Our starting design is a nanobody of 115 residues, set against a largely helical surface of an HTH araC/xylS-type domain-containing protein from Pseudomonadota.

Here is the target: MIRFINCFRRRADVSPEEFRRHWSDPQFAALVERIVKATGAKRSTRNLSLQLPDINERLMQERGQEEPFDAVLEYWWDNARDLMAALGSPEGEKLLAEMRRLQESFVDFPRSRAFFTEAN

And here is the starting binder: EVQLVESGGGLVQAGESLRLSCAASGSLEDDDLLGWYRQPPGKQREGVAAIIGDDPPKYAESVKGRFAISKANAKNTVYLQMNSLRPEDTAVYYCKVFDSAGIYWGQGTQVTVSS

Modelled complex:
Amino acid sequence: MIRFINCFRRRADVSPEEFRRHWSDPQFAALVERIVKATGAKRSTRNLSLQLPDINERLMQERGQEEPFDAVLEYWWDNARDLMAALGSPEGEKLLAEMRRLQESFVDFPRSRAFFTEAN
Amino acid sequence: EVQLVESGGGLVQAGESLRLSCAASGSLEDDDLLGWYRQPPGKQREGVAAIIGDDPPKYAESVKGRFAISKANAKNTVYLQMNSLRPEDTAVYYCKVFDSAGIYWGQGTQVTVSS
């Protein structure tokens, strides 16, 4: 089981309320579901970070961590080969471009992170 | 390139229905992301409904069960059926097409729901 984990930071000119409005946008949900269908993902999740200022401040001070991400998007697959083939196709390239343009208005890409994990 | 023209807005009473239409000047592709947005007075524009291909449509929670998005590819047209309208649905409604080449917006159509 392979997981894609994308951790987002909001743009500096986007308030937390504005970020949540984009996160709730039906177009975002529709595009996520289309990516699930086109790539054969088994599951997707979209979660906003909780606003826990006292706990967050302690983690930053005690562990030297940067501020928490604003949200997390995950996709789950059985294997990576089918995913890469789908994303390399004309439809896959179009879906990536659409997702990027949707996220540009509220996501700070340089301060965001994306990675794959394997499940044991 | 796609040009979008909304129509069907107007003044209605609470509880009534309206159907908005958005005519596209170019062909709409199945994998184009189509949507309706609205901008209430003094507020930021917010997403209302979206559809891509034959996938189930997605809706904002505030309109789920009352609004329905649909498309007629042969007519290059996107619709928004708005039922059980409430005063808080008052806004300028915008059609949006999102494809790999860009984002295209309509000019907007005013919907006013009086109580």
């Amino acid at each position: 089981m392979i997981r894609f984990i994308n951790c987002f930071r909001r743009r500096a000119d986007v308030s937390p309320e504005e970020f949540r409005r984009h996160w709730s946008d039906p177009q975002f949900a529709a595009l996520v579901e289309r990516i699930v269908k086109a790539t054969g993902a088994k599951r997707s999740t979209r979660n906003l970070s909780l606003q826990l200022p006292d706990i967050n401040e302690r983690l930053m001070q005690e562990r030297g961590q940067e501020e928490p991400f604003d949200a997390v998007l995950e996709y789950w697959w059985d294997n990576a080969r089918d995913l890469m083939a789908a994303l390399g196709s004309p439809e896959g390239e179009k879906l990536l471009a659409e997702m990027r343009r949707l996220q540009e208005s509220f996501v700070d890409f340089p301060r965001s992170r994306a990675f794959f994990t394997e499940a044991n | 390139e796609v040009q979008l023209v909304e129509s069907g807005g107007g003044l209605v009473q609470a509880g009534e229905s309206l159907r908005l239409s958005c005519a596209a000047s170019g062909s709409l592709e199945d994998d184009d992301l189509l949507g309706w947005y609205r901008q209430p007075p003094g507020k930021q524009r917010e997403g209302v409904a979206a559809i891509i291909g034959d996938d189930p449509p997605k809706y904002a929670e505030s309109v789920k069960g009352r609004f329905a998005i649909s498309k007629a590819n042969a007519k290059n047209t996107v619709y928004l059926q708005m039922n059980s309208l409430r005063p808080e649905d008052t806004a300028v409604y915008y059609c949006k097409v999102f494809d790999s080449a860009g984002i295209y917006w309509g000019q907007g159509t005013q919907v006013t729901v009086s109580s």

Every structure we discuss is computed, and every outcome is judged from those models, with nothing measured. Numbering runs sequentially along each chain, without antibody conventions.

The binder's CDR1 forms salt bridges to target Lys94, while CDR2 lies along the helix from target Pro26 to Lys37. CDR3 reaches target Gln27 and the stretch from Lys94 to Leu102, and the framework meets target Arg21, Asp25 and Gln27. This is our first baseline, the best design so far, on which candidates are built and against which they are judged.

## Candidate 1: Gly53Trp/Asp99Lys

Binder Gly53, in CDR2, only grazes target Arg34, and Asp99, in CDR3, only grazes target Glu98. Placed in the baseline, Gly53Trp/Asp99Lys shifts predicted binding favorably. The tryptophan lies against Arg34, and the lysine makes a backbone hydrogen bond to target Arg101. Aromatic rings suit arginine, and losing an acid near Glu98 may help, but we cannot divide the credit. Both edits carry forward.

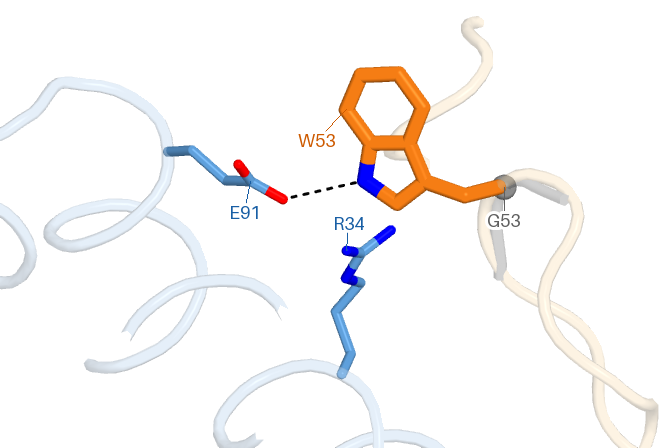
Gly53Trp near target Arg34 and Glu91, with the old side chain gray, the new one orange and target residues blue. Dashes in these pictures mark polar contacts in a single prediction; some don't hold up in repeat predictions, and the text doesn't count them.

## Candidate 2: Ile52Met

In CDR2, binder Ile52 rests against target Arg34. For the Ile52Met variant, predicted affinity declines sharply. Methionine keeps that contact and reaches target Leu95, but binder Asp55 loses its packing against Arg34. Perhaps the stiffer, branched isoleucine holds the loop in shape.

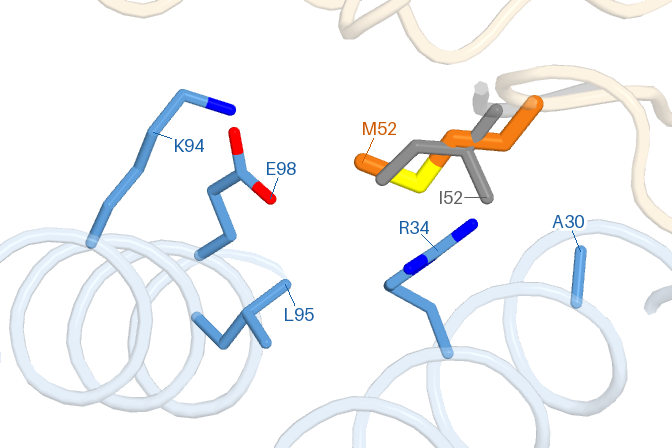
Ile52Met among target Ala30, Arg34, Lys94, Leu95 and Glu98.

## Candidate 3: Lys99Asn

Binder Lys99 bonds to target Arg101 through the backbone. With Lys99Asn in place, the binder is predicted to fall far short of the baseline. No reliable pose emerges. A positive charge near target Glu98 may matter, though the contacts do not establish that.

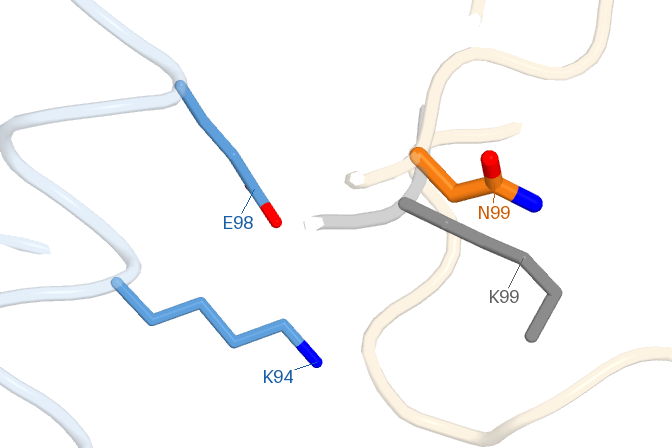
Lys99Asn with target Lys94 and Glu98.

## Candidate 4: Ala101Tyr

Binder Ala101, in CDR3, just brushes target Arg101. With Ala101Tyr, the binder is expected to hold the target much less firmly. The model cannot place it with confidence, so crowding by the ring is only a guess.

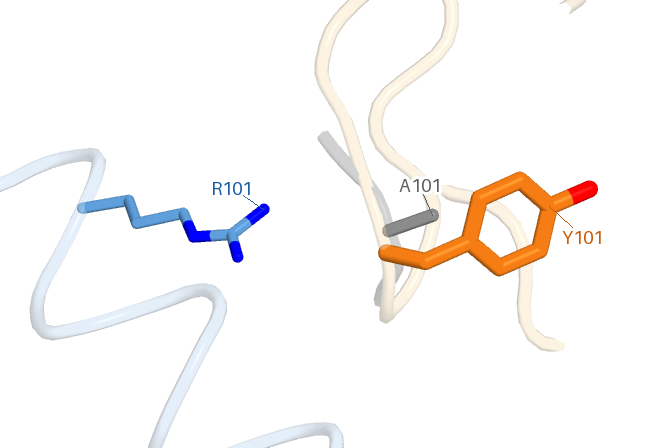
Ala101Tyr beside target Arg101, laid onto the earlier design's pose.

## Candidate 5: Leu33Val

In CDR1, binder Leu33 leans on target Gln27. Putting Leu33Val into the baseline shifts predicted binding very unfavorably, and the pose becomes uncertain. Valine is shorter and branches next to the backbone, which may fit this spot poorly.

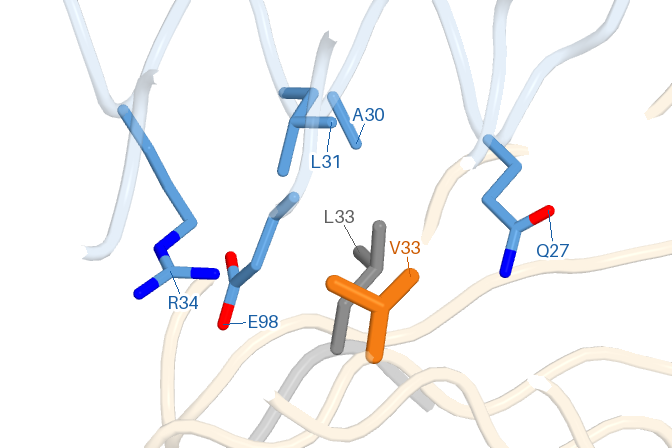
Leu33Val near target Gln27, Ala30, Leu31, Arg34 and Glu98.

## Candidate 6: Trp53Arg

Binder Trp53 lies against target Arg34. For Trp53Arg, computed affinity declines. The arginine keeps that contact and forms a salt bridge with target Glu91, but brings positive charge close to target Arg34 and Lys94. Repulsion plausibly outweighs the new bridge.

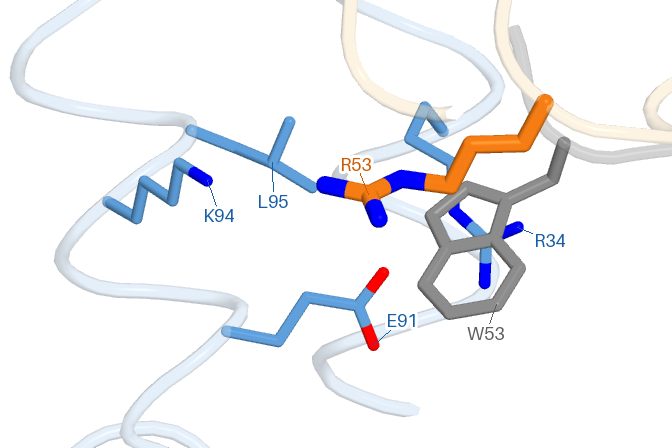
Trp53Arg among target Arg34, Glu91, Lys94 and Leu95.

## Candidate 7: Gly102Thr

Binder Gly102, in CDR3, makes only glancing contact with target Arg101. With Gly102Thr in place, the binder underperforms the baseline in prediction. Threonine finds no stable partner, and the backbone hydrogen bond to Arg101 moves from binder Ser100 to Ala101. The loop may need glycine's flexibility.

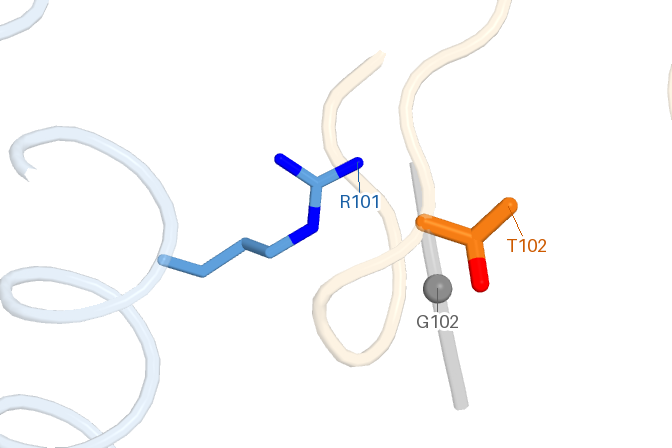
Gly102Thr beside target Arg101.

## Candidate 8: Leu33Asn/Ser100Glu

Binder Leu33 contacts target Gln27, and Ser100, in CDR3, has its backbone bond to target Arg101. With Leu33Asn/Ser100Glu, the modelled binder holds the target about as firmly. Asparagine hydrogen-bonds to target Glu98, while glutamate keeps the backbone bond and adds a salt bridge to target Lys94. Lost packing, including binder Tyr37 against Gln27, may offset these gains. The baseline stays.

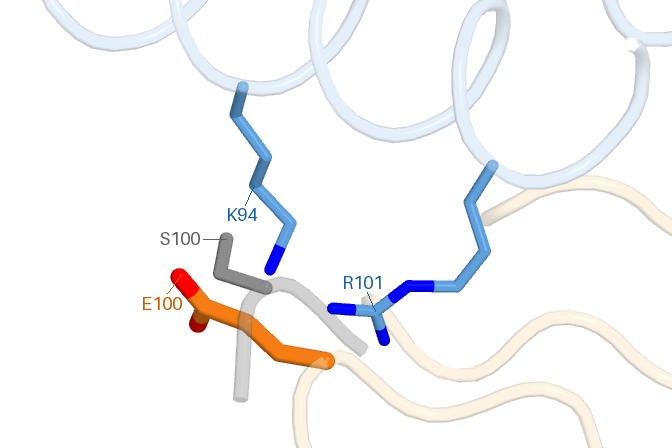
Ser100Glu with target Lys94 and Arg101.

## Candidate 9: Trp53Gly/Lys58Gln

In CDR2, binder Trp53 covers target Arg34, and Lys58 stretches across target Pro26, Ala29, Ala30 and Glu33. Placed in the baseline, Trp53Gly/Lys58Gln shifts predicted binding strongly for the worse. Glycine scarcely reaches Arg34, and glutamine loses Glu33. Either loss could be responsible.

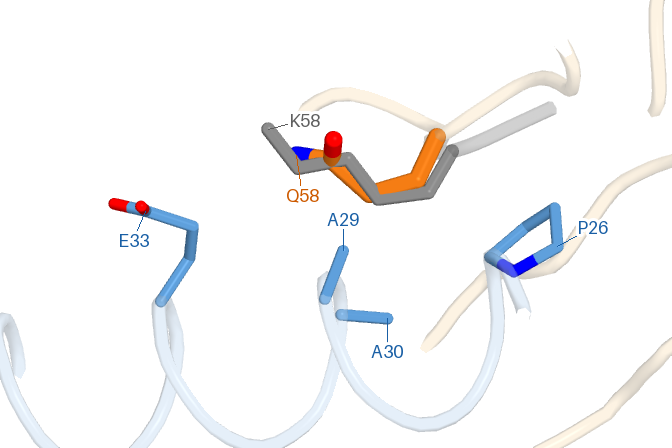
Lys58Gln against target Pro26, Ala29, Ala30 and Glu33.

## Candidate 10: Ala101Gln

Binder Ala101 sits at the fringe of target Arg101. For the Ala101Gln variant, predicted affinity holds about steady. Glutamine makes equally little contact, so this position seems to accept a flexible side chain where it did not accept tyrosine. We keep alanine.

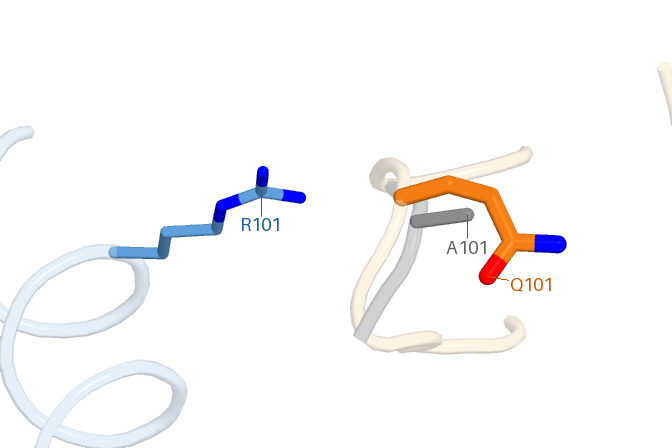
Ala101Gln beside target Arg101.

## Candidate 11: Tyr59Ile/Gly102Tyr

Binder Tyr59, in CDR2, skims target Pro26, as Gly102 skims target Arg101. With Tyr59Ile/Gly102Tyr in place, the binder is computed to trail the baseline by a wide margin. There is no dependable pose. Replacing this glycine was unfavorable before, but here we cannot separate the edits.

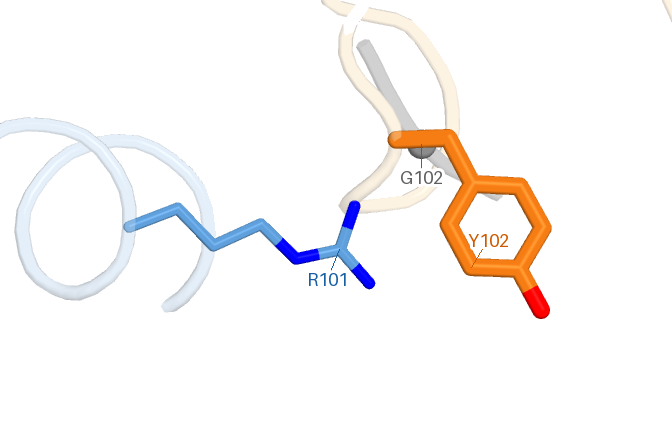
Gly102Tyr beside target Arg101, laid onto the earlier design's pose.

## Candidate 12: Lys58Gln

Now Lys58Gln comes alone, replacing the binder lysine that spans target Pro26 to Glu33. The binder is predicted to hold the target far less firmly, and its placement is uncertain. So this edit is costly even with binder Trp53 present, probably because lysine offers both a long packing surface and a charge opposite to Glu33.

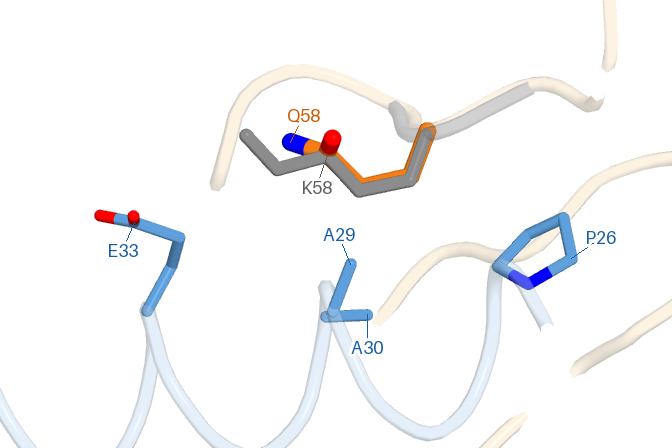
Lys58Gln near target Pro26, Ala29, Ala30 and Glu33, laid onto the earlier design's pose.

## Candidate 13: Phe98Leu

Binder Phe98, in CDR3, nestles against target Glu98, Arg101 and Leu102. Placed in the baseline, Phe98Leu shifts computed binding favorably. Leucine keeps those partners, and binder Leu33 gains a backbone hydrogen bond to target Gln27. The smaller hydrophobic group may let the loops settle better, even though binder Asp31 and Asp32 now approach the like charge of Glu98. This becomes the baseline.

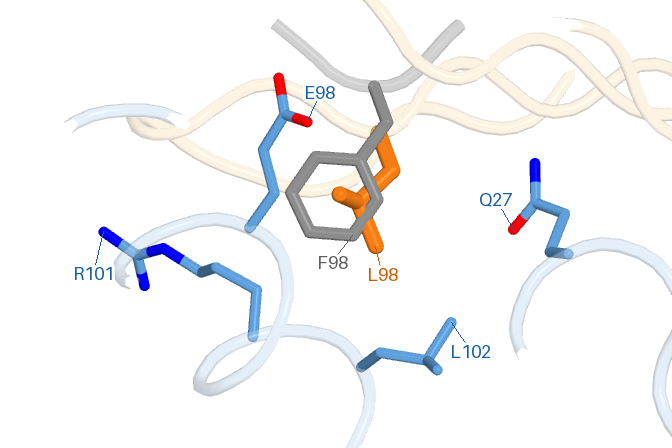
Phe98Leu among target Gln27, Glu98, Arg101 and Leu102.

## Candidate 14: Leu33Asn

Binder Leu33 now touches target Gln27 and Leu31, with a backbone bond to Gln27. For Leu33Asn, predicted affinity improves. Asparagine gives up Leu31 but keeps the Gln27 contacts and adds a hydrogen bond to that residue's backbone, a likely source of the gain. Binder Asp32 also no longer sits close to target Glu98. The edit was part of a neutral pair in candidate 8, so context appears to matter. We carry it forward.

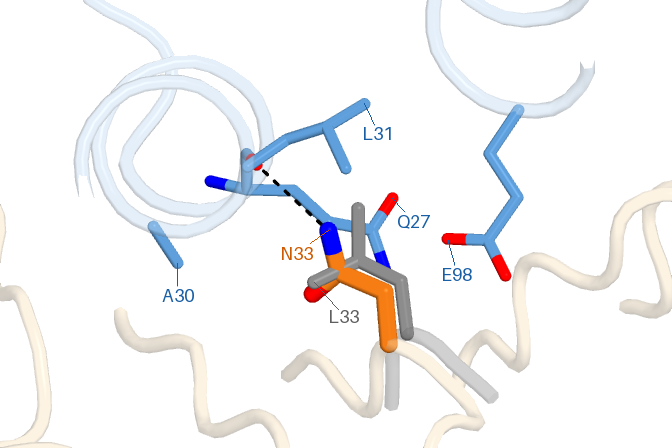
Leu33Asn near target Gln27, Ala30, Leu31 and Glu98.

## Candidate 15: Gly102Leu

Binder Gly102 still only grazes target Arg101. With Gly102Leu in place, the binder is predicted to underperform the baseline. Leucine makes no lasting contact, and binder Ser100 trades its backbone bond to Arg101 for one to target Glu98. As with threonine, a side chain here seems to disturb the loop.

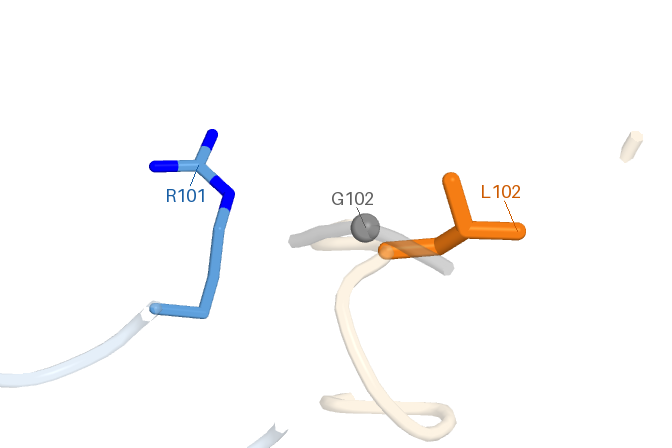
Gly102Leu beside target Arg101.

## Candidate 16: Asp55Lys

Binder Asp55, in CDR2, forms salt bridges with target Arg34 and Lys37. With Asp55Lys, the modelled grip on the target is much weaker. Lysine still touches both, but the bridges vanish, like charges meet at Lys37, and binder Trp53 loses its packing against Arg34. This basic patch appears to need an acidic partner.

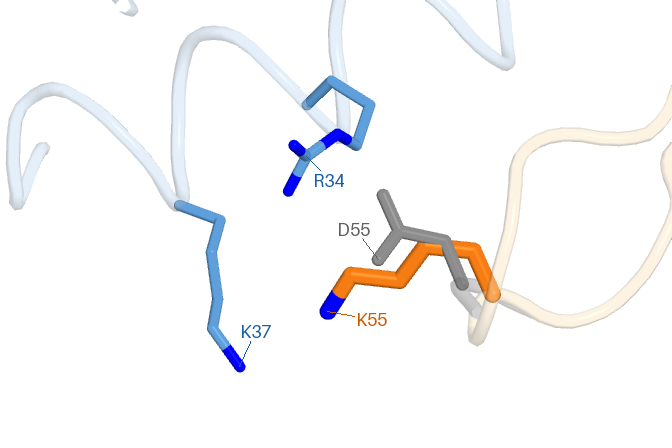
Asp55Lys facing target Arg34 and Lys37.

## Candidate 17: Trp53Asp/Leu98Ser

Binder Trp53 rests on target Arg34, and Leu98 on target Glu98 and Leu102. Placed in the baseline, Trp53Asp/Leu98Ser shifts predicted binding very unfavorably. Aspartate forms salt bridges with target Arg34 and Lys94, and serine hydrogen-bonds to Glu98. These bonds apparently cannot replace the lost packing, though neither edit is isolated.

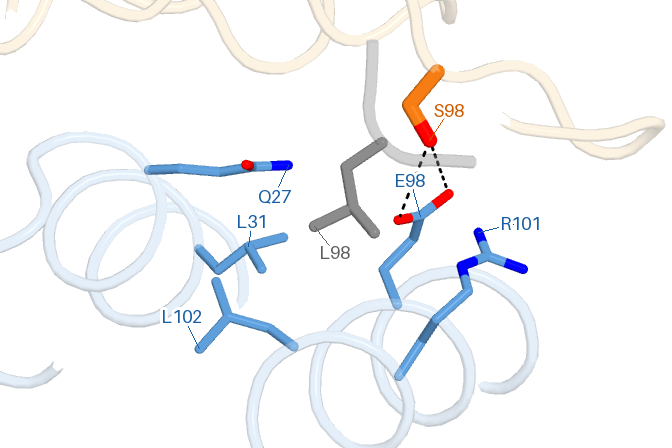
Leu98Ser among target Gln27, Leu31, Glu98, Arg101 and Leu102.

## Candidate 18: Asn33Gln

Binder Asn33 both hydrogen-bonds to and lies against target Gln27. For Asn33Gln, computed affinity declines. Glutamine touches Gln27 and target Leu31 but loses the hydrogen bonds. One extra methylene probably puts the amide out of position.

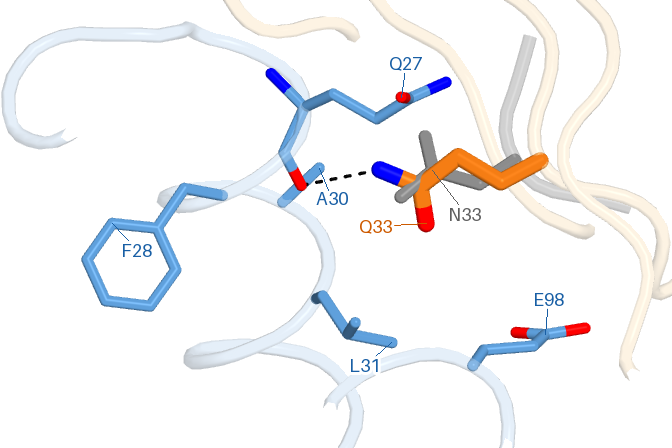
Asn33Gln near target Gln27, Phe28, Ala30, Leu31 and Glu98.

## Candidate 19: Ala101Gln

In the current baseline, binder Ala101 makes a backbone hydrogen bond to target Arg101. With Ala101Gln in place, the binder is predicted to roughly match the baseline. The bond survives, as it needs no particular side chain, and binder Ile103 gains contact with Arg101 without evident benefit. Alanine stays.

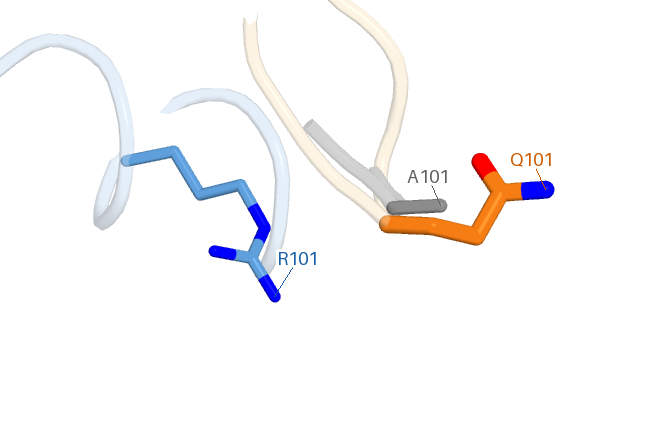
Ala101Gln with target Arg101.

## What this target wants

The best design is candidate 14, carrying Leu33Asn/Gly53Trp/Phe98Leu/Asp99Lys. Its interface is confidently modelled, and its predicted binding is far better than at the start.

Here is its sequence: EVQLVESGGGLVQAGESLRLSCAASGSLEDDDNLGWYRQPPGKQREGVAAIIWDDPPKYAESVKGRFAISKANAKNTVYLQMNSLRPEDTAVYYCKVLKSAGIYWGQGTQVTVSS

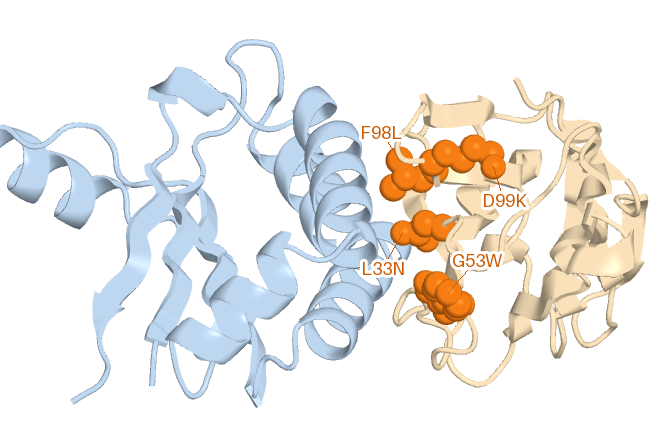
The final complex, with the target pale blue, the binder pale orange and side chains that differ from the start as orange spheres.

Along the first target helix, the predictions favor binder Asn33 hydrogen-bonding to target Gln27, alongside binder Tyr37 and Lys96, which were never varied. They favor a long, positive side chain at binder position 58, toward target Glu33. Around target Arg34 and Lys37, they favor branched Ile52, aromatic Trp53 and acidic Asp55 on the binder.

On the other helix, they favor a medium hydrophobic side chain at binder position 98, against target Glu98 and Leu102, while binder Asp31 keeps its salt bridge to target Lys94. They also favor keeping binder Lys99 and Gly102, flanking the backbone bonds to target Arg101.

What they disfavor in the binder is positive charge at 53 or 55, valine or glutamine at 33, tyrosine at 101, and a side chain at 102. A new salt bridge or hydrogen bond is not enough in these models when it comes with repulsion or lost packing.